# Fitting a minibinder to a Planctomycetota protein

A phenylalanine on a short helix offers its aromatic ring to the binder, in a site that also holds tyrosines, an isoleucine and many charged side chains. The target is a Planctomycetota protein annotated "Signal peptide prediction", or possibly one domain of it.

Target sequence: MRLLCNTLGIVWASPYTLLGLVIGAVGLCTGGRSRRRGRTIEFYGGAVKWLLHRLPHGQFTLALTLGHTILGQTDASLDIARDHELVHVRQFERWGPFMGPAYLLASLYLWLTGRRPYRDNPFERQAYDETGDD

Starting binder: SERAFERFKRSAVRVAREIDKAAGGESEVAKRFLRYVEEAAEEDDPDEFRRRLREFRDELEEEVDPDDEDAEMILPSLALILSQYRRVAQ

Structure prediction before any mutation:
């Protein structure tokens, strides 16, 4: 049961996993590193770190999940963010190709209504609620 | 385990240091975050480490202007440390 569910989730989330693998491969070519952890592949350093710094508030972004890939600033950042990003992996497995549009539309709605596009985003709130202590 | 806790503390300090470096030394909140994490990392007792960081979280939530974007972005990182710590310390 679990192996079949994981396989279906990998296929469903694969468009984002492919994008993450491309970005991760560029990272490896530019001095970055990778490591496997369960059903996910983590990339850090090199072009991956540079890319994260280019994001809005990127200096505070420890990691970013794309499907079954997790892009981090450093291995320390990935260790700190691990359980939080695994919630995002499960979100990609559920929403598949629609994860990107759903996330962006939720953030846009929050921004247009004067709320916080990141902290109030349902996807981010779920990740913090499932891993937080209060 | 004790070895895993030490590794976790080093990771937490590195994260805080990277944030302060990325802010170019111009964010007082990032400097405070780094100082608190470094001071907490001096503790060998995992419960004291947790207590110090919760204390900082409570101070930051109480003191910080809701419009301060740096504080708004630091609190999630602190929450990640506190949440991941429980998995490592147990």
């Amino acid at each position: 049961m679990r192996l079949l569910c994981n396989t279906l989730g990998i296929v469903w989330a694969s468009p984002y996993t492919l994008l993450g693998l491309v970005i991760g491969a560029v990272g490896l070519c530019t001095g970055g590193r990778s490591r496997r952890r369960g059903r996910t592949i983590e990339f850090y350093g090199g072009a991956v770190k540079w890319l994260l710094h280019r994001l809005p508030h990127g200096q505070f972004t420890l990691a970013l999940t794309l499907g079954h890939t997790i892009l981090g600033q450093t291995d320390a950042s990935l260790d700190i963010a691990r359980d939080h990003e695994l919630v995002h992996v499960r979100q990609f497995e559920r929403w598949g190709p629609f994860m990107g549009p759903a996330y962006l539309l939720a953030s846009l709605y929050l921004w247009l209504t004067g709320r916080r596009p990141y902290r109030d985003n349902p996807f981010e709130r779920q990740a913090y609620d499932e891993t937080g202590d209060d | 385990s004790e070895r895993a806790f030490e590794r976790f503390k080093r990771s937490a300090v590195r994260v805080a240091r990277e944030i302060d470096k990325a802010a170019g030394g111009e964010s007082e909140v990032a400097k405070r975050f780094l100082r608190y994490v470094e001071e907490a990392a001096e503790e060998d007792d995992p419960d004291e480490f947790r207590r110090r960081l919760r204390e900082f979280r409570d101070e930051l939530e109480e003191e910080v202007d809701p419009d301060d974007e740096d504080a708004e972005m630091i609190l999630p990182s602190l929450a990640l440390i506190l949440s991941q710590y429980r998995r490592v310390a147990q």

Every structure here is a model, and every binding outcome is predicted from the modelled interface rather than measured.

The 90-residue binder meets the target mainly through helices 1 and 4, while arginines on helix 3 reach the target's acidic tail. All mutations are in the binder. Each mutant is compared with the parent, the best design so far, and replaces it only if predicted to bind better.

## Charged edges and aromatic patches

Problem: The binder's Glu72 forms salt bridges with the target's Arg116 and Arg119. How would you characterise the binding outcome of E72N?

Solution: Predicted binding is unchanged. Neutral Asn72 gives up the bridges and only grazes Arg119. These charge pairs probably add little, since water competes for exposed charges.

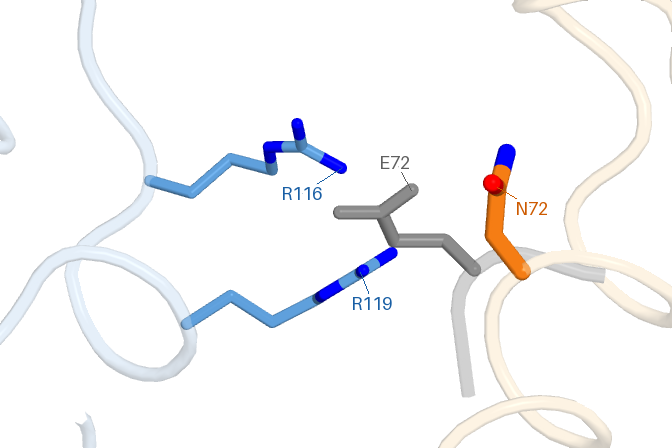
E72N beside the target's Arg116 and Arg119, with the old side chain gray, the new one orange and target residues blue. Throughout, dashed lines are the polar contacts of just the one model drawn; some don't hold up in repeat predictions, and the text doesn't count them.

Problem: The binder's Met73 rests on the target's His57 and Phe60. Is M73I worth making?

Solution: Not for binding; no change is expected. Ile73 keeps both partners and adds the target's Tyr118, while contacts elsewhere come and go. One hydrophobic side chain seems to serve as well as the other.

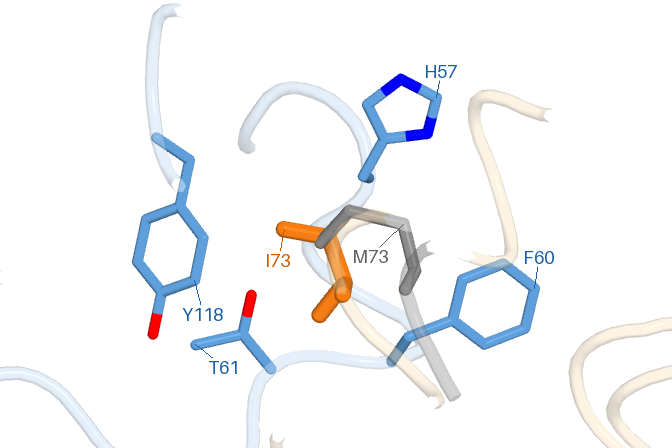
M73I with the target's His57, Phe60, Thr61 and Tyr118.

Problem: The binder's Arg14 pairs with the target's Asp75 and lies against Ala76. How would R14K change engagement with the target?

Solution: It leaves predicted engagement unchanged. Lys14 preserves both interactions and also touches the target's Thr74. A similar long, positive side chain says little about whether the charge matters.

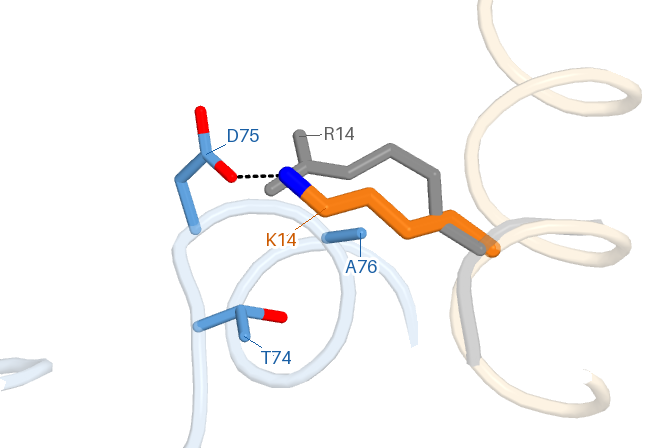
R14K with the target's Thr74, Asp75 and Ala76.

Problem: The binder's Met73 touches the target's His57 and Phe60. Its Gln84 packs against the target's Ile80 and Asp83, hydrogen-bonding to the latter's backbone. Is binding worse or better with M73F and Q84R?

Solution: Neither, by prediction. Phe73 adds the target's Tyr118. Arg84 stays on Ile80 and bonds to the backbone of Asp79 instead, but nears the target's positive Arg82. Both mutations may be neutral, or their effects may cancel.

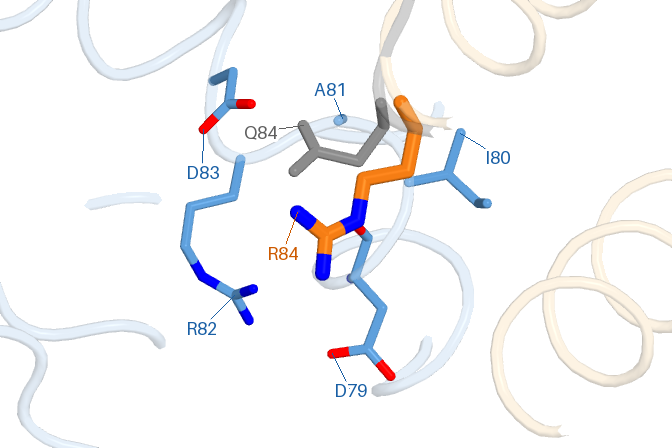
Q84R with the target's Asp79, Ile80, Ala81, Arg82 and Asp83.

Problem: The binder's Pro76, in helix 4, sits against the target's Tyr128. Would P76L hurt how the binder sticks?

Solution: No, it is predicted to help. Leu76 reaches the target's Tyr118 and Arg119 as well as Tyr128. The longer side chain probably buries more of this aromatic patch, and removing proline may also steady the helix. This mutant becomes the parent.

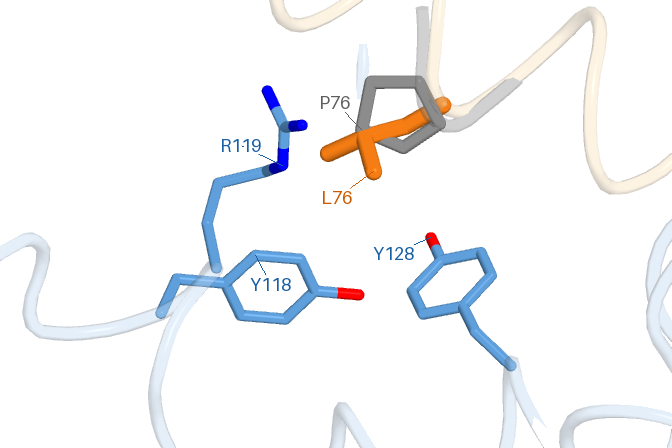
P76L with the target's Tyr118, Arg119 and Tyr128.

## Around the target's Ile80

Problem: The binder's Ile81 and Gln84 both touch the target's Ile80, and Gln84 also hydrogen-bonds to Asp83. What binding outcome would you expect from I81V with Q84D?

Solution: Binding is predicted to be impaired. Val81 hardly reaches Ile80, and Asp84 loses the hydrogen bonds, leaving an acid near the target's acidic Asp83. Either shortened side chain could be responsible.

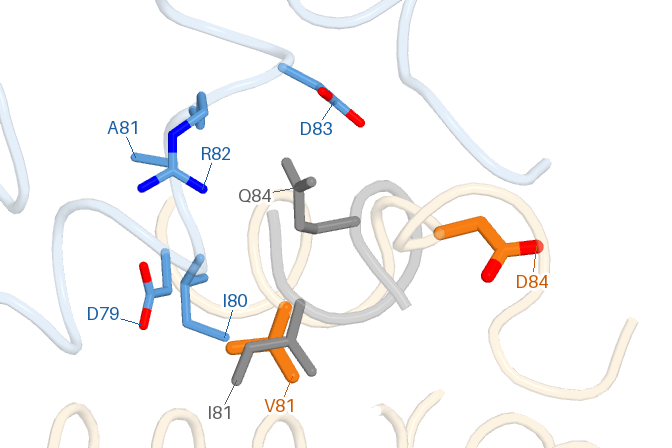
Q84D and I81V with the target's Asp79, Ile80, Ala81, Arg82 and Asp83.

Problem: From helix 1, the binder's Phe8 also leans on the target's Ile80. Is F8Q worth a try?

Solution: Probably not; binding is predicted to fall. Gln8 makes no lasting contact with the target, and the binder's Gln84 shifts its backbone hydrogen bond from the target's Asp83 to Asp79. A polar amide is probably a poor substitute for a ring covering a hydrophobic side chain.

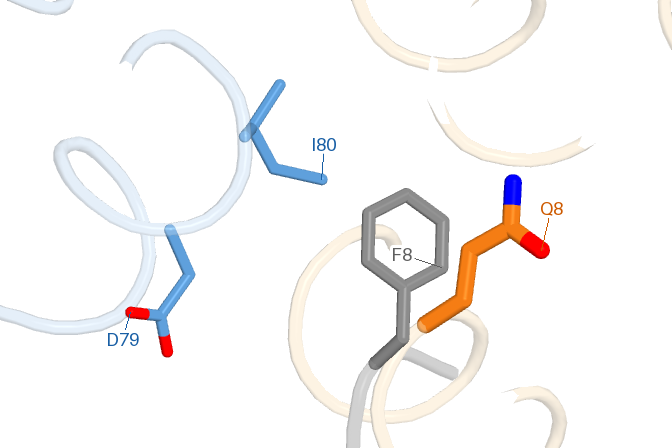
F8Q with the target's Asp79 and Ile80.

Problem: The binder's Asp70 lies against the target's Phe60, and its Ile81 against Ile80. How would D70V with I81S alter engagement?

Solution: The pair weakens predicted engagement. Val70 still meets Phe60, but Ser81 scarcely brushes Ile80, and the binder's Glu18 loses its salt bridge to the target's Lys49. Uncovering Ile80 is a plausible cause, though the mutations are not separated.

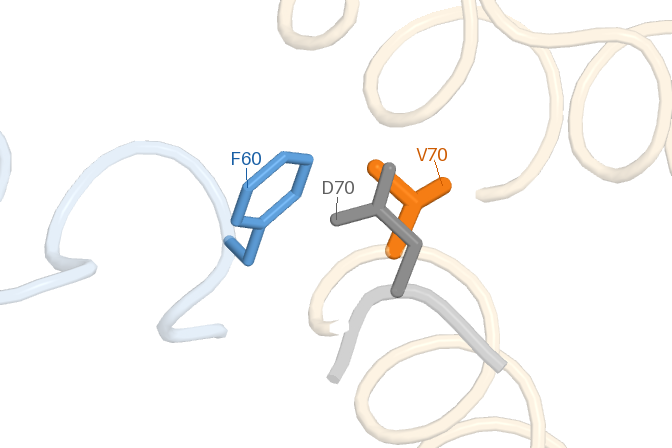
D70V with the target's Phe60.

## Arg119, Phe60 and the helix 1 flank

Problem: In the parent, Glu72 still bridges to the target's Arg116 and Arg119. Is binding worse or better with E72P?

Solution: Neither; the prediction stays level. Pro72 has no steady hold on the target, while the binder's Met73 and Ile74 regain the target's His57 and Phe60, respectively. As with asparagine, the bridges look dispensable.

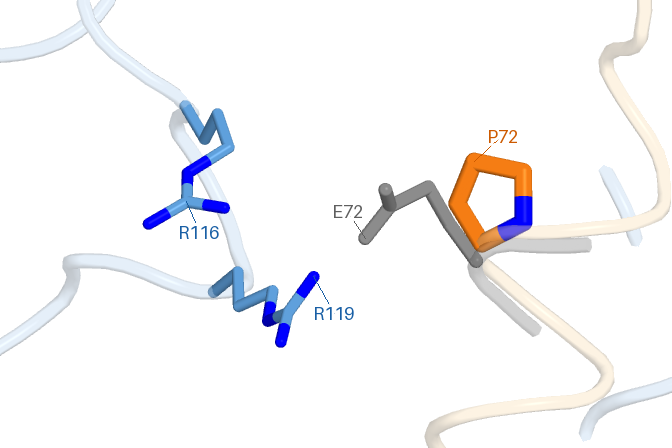
E72P with the target's Arg116 and Arg119.

Problem: The binder's Ile19 packs against the target's Phe60, while its Ala79 only skims Tyr128. Would I19V with A79K hurt binding?

Solution: No, the pair should help, according to the model. Val19 keeps Phe60, the binder's Ala22 and Ile74 join it there, and Met73 reaches the target's Tyr118. Lys79 sits near the target's like-charged Arg119, which does not explain a gain. Closer packing around Phe60 might, but neither mutation can be credited alone. Both pass into the new parent.

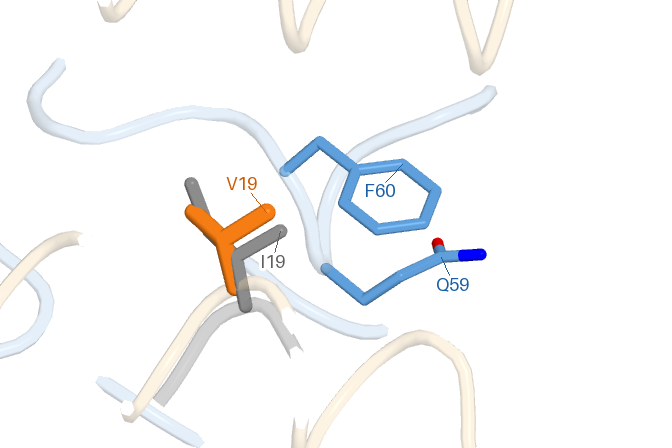
I19V with the target's Gln59 and Phe60.

Problem: The binder's Phe8 covers the target's Ile80, and its Arg14 contacts Asp75 and Ala76. How would you characterise the outcome of F8S with R14L?

Solution: Impaired binding is predicted. Ser8 barely reaches Ile80. Leu14 keeps Ala76 but cannot pair with Asp75, which the binder's Arg7 takes over. Since F8Q is unfavorable alone, losing the ring is the likelier cause.

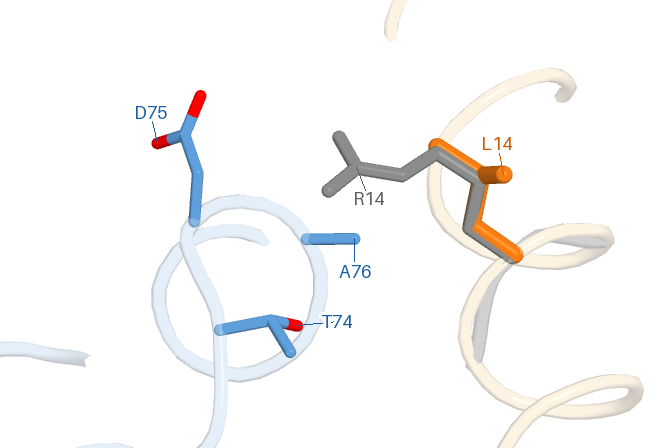
R14L with the target's Thr74, Asp75 and Ala76.

Problem: The binder's Glu18 forms a salt bridge with the target's Lys49, and its Ile74 touches Phe60. Are E18W and I74F worth making together?

Solution: Probably not; predicted binding falls sharply. Trp18 trades the bridge for the target's His53, Gln59, Phe60, Leu62 and Gln73, while Phe74 stays on Phe60. The wider contact does not explain the loss. The missing charge pair or crowding by the bulky rings could, so touching more of the target is no guarantee of a better fit.

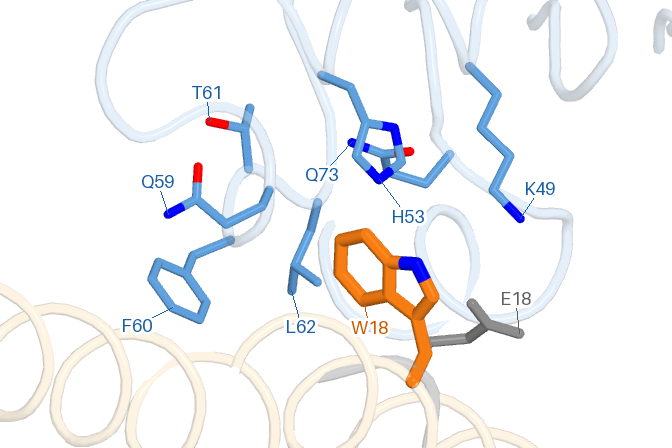
E18W with the target's Lys49, His53, Gln59, Phe60, Thr61, Leu62 and Gln73.

Problem: The binder's Ser77 lightly brushes the target's Phe60 and Leu62. How would S77I change engagement?

Solution: Engagement is expected to stay the same. Ile77 packs against both, but the binder's Ala22 and Ala23 leave Phe60, and its Asp70 loses a hydrogen bond to the target's His57. The gains and losses may offset each other.

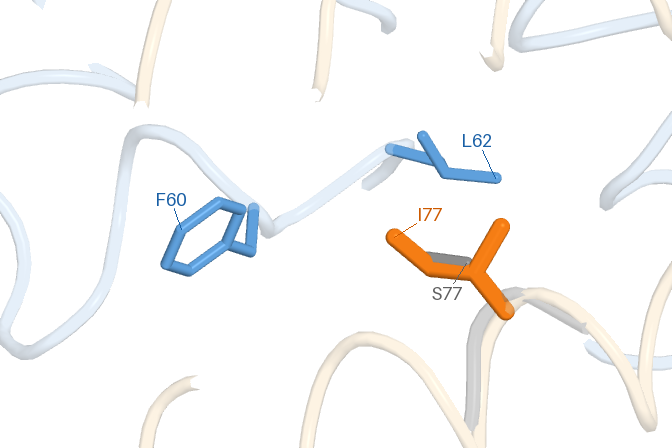
S77I with the target's Phe60 and Leu62.

Problem: The binder's Arg14 pairs with the target's Asp75 and touches Ala76, while its Ser83 rests on Thr131 and Gly132. Is binding worse or better with R14E and S83G?

Solution: Better, by prediction. Glu14 keeps Ala76 but faces Asp75 with a like charge, and Gly83 only grazes the target's Thr131, Gly132 and Asp133. The binder's Glu18 gains the target's Thr74. These contacts do not readily explain the improvement or show which mutation supplies it, but the Asp75 bridge appears unnecessary. This mutant is the new parent.

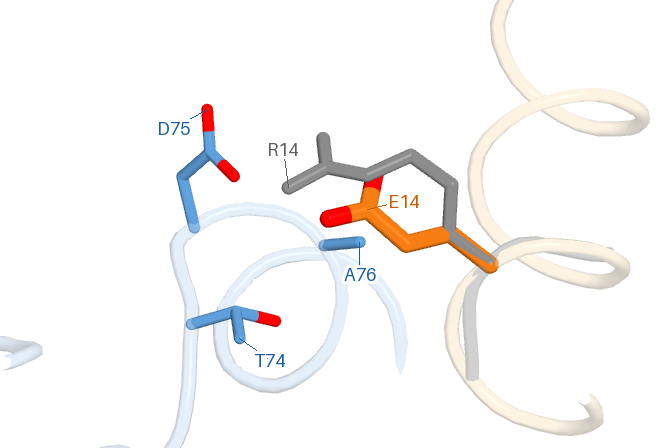
R14E with the target's Thr74, Asp75 and Ala76.

Problem: The binder's Asp70 hydrogen-bonds to the target's His57 and lies against Phe60. Would D70N hurt the binder's hold?

Solution: No, the model suggests no real effect. Asn70 has nearly the same shape and keeps both interactions, so the negative charge seems optional.

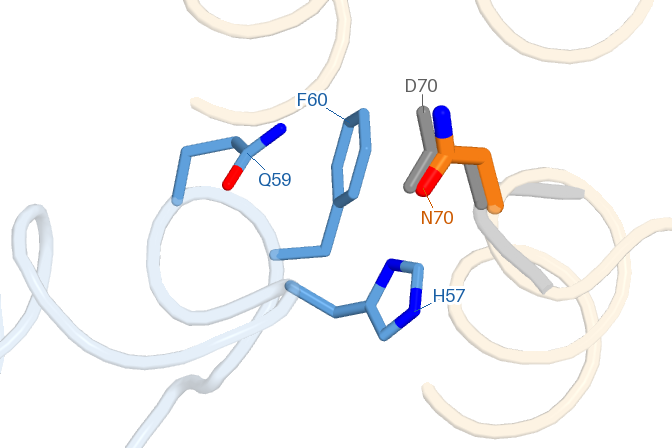
D70N with the target's His57, Gln59 and Phe60.

## Helix 4 and the Lys49 contact

Problem: The binder's Leu76 touches the target's Tyr118, Arg119 and Tyr128, and its Ile81 touches Ile80. What outcome would you expect from L76M with I81L?

Solution: Predicted binding is unchanged. Met76 keeps those partners and adds a backbone hydrogen bond to Tyr128, although the binder's Leu80 loses that ring. Leu81 still covers the target's Ile80. Both sites appear to accept hydrophobic side chains of similar size.

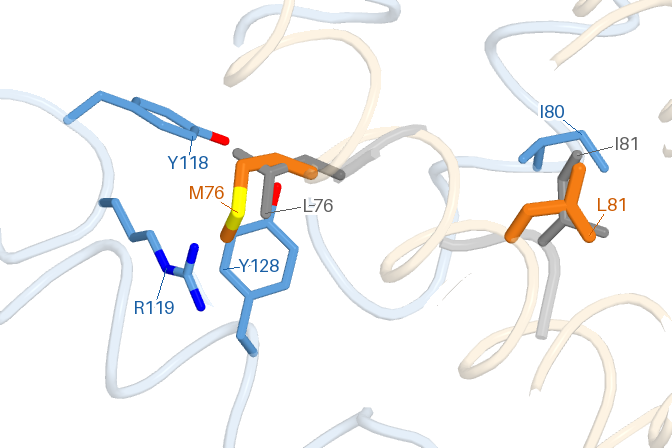
L76M and I81L with the target's Ile80, Tyr118, Arg119 and Tyr128.

Problem: The binder's Glu18 pairs with the target's Lys49 and touches Thr74, while its Ile81 meets Ile80. Is E18P with I81S worth trying?

Solution: Probably not; a large drop in binding is predicted. Pro18 has no stable target contact, Ser81 hardly touches Ile80, and the binder's Ala22 and Ala23 come off the target's Phe60. Proline may distort helix 1, compounding the lost bridge and packing, but each mutation's share is unknown.

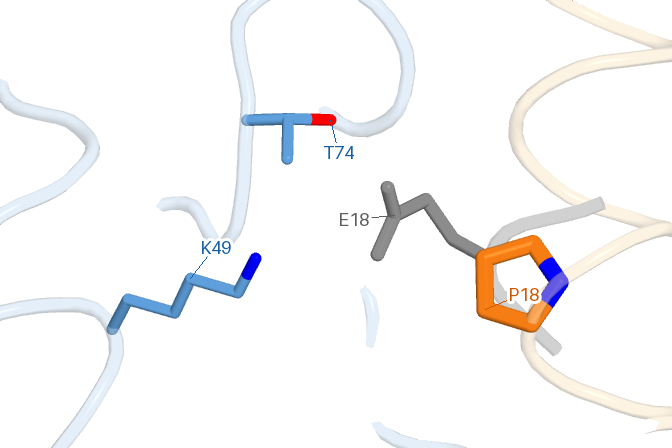
E18P with the target's Lys49 and Thr74.

Problem: The parent's Ile81 packs against the target's Ile80. How would I81W alone change engagement?

Solution: It greatly weakens predicted engagement. Trp81 still touches Ile80, but the binder's Ser11 and Val15 lose that residue, and Val15 also leaves the target's Leu62. The large ring probably wedges helix 1 away. Together with the valine, serine and leucine mutants, this suggests a space suited to a medium hydrophobic side chain.

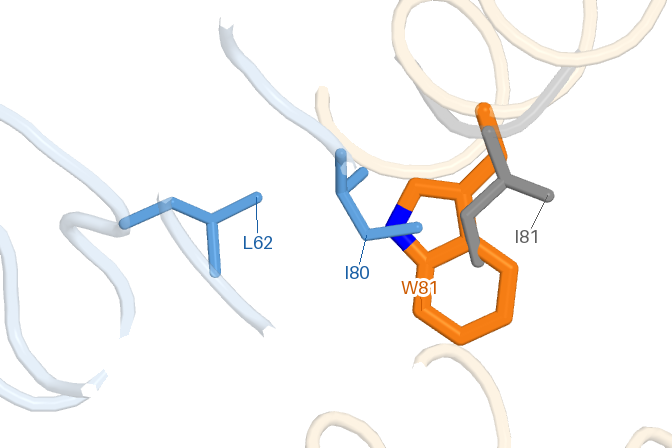
I81W with the target's Leu62 and Ile80.

## The whole interface

The best design carries R14E, I19V, P76L, A79K and S83G. It is predicted to bind far better than the starting binder, and its interface is modelled with confidence.

Final binder: SERAFERFKRSAVEVAREVDKAAGGESEVAKRFLRYVEEAAEEDDPDEFRRRLREFRDELEEEVDPDDEDAEMILLSLKLILGQYRRVAQ

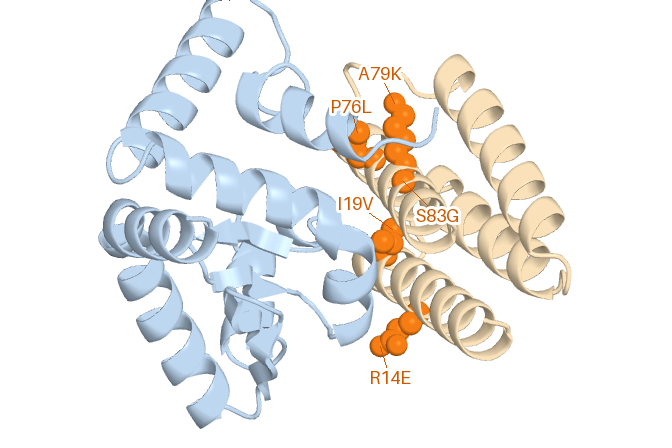
The final complex, with the target pale blue, the binder pale orange and side chains that differ from the start as orange spheres.

The predictions favor well-fitted hydrophobic cover on three patches of the target. At its Ile80, they favor the binder's Phe8 and an isoleucine or leucine at position 81, flanked by Val15 and a long polar side chain such as Gln84. At its Tyr118 and Tyr128, they favor leucine, or possibly methionine, at binder position 76; P76L is the only gain traced to a single mutation. The target's Phe60 is surrounded by the binder's Val19, Ala22, Ala23, Ile74 and Met73, the last of which tolerates other hydrophobic residues.

Charge pairs seem to matter unevenly. The binder's bridges from positions 14 and 72 appear expendable, and those from helix 3 are untested. Glu18, facing the target's Lys49, is safest kept, although its replacements all come with a second mutation. The predictions argue against polar residues at binder position 8 and tryptophan at 81. With less certainty, they also disfavor small residues at 81, aspartate at 84, proline at 18, and bulky rings at 18 and 74 together.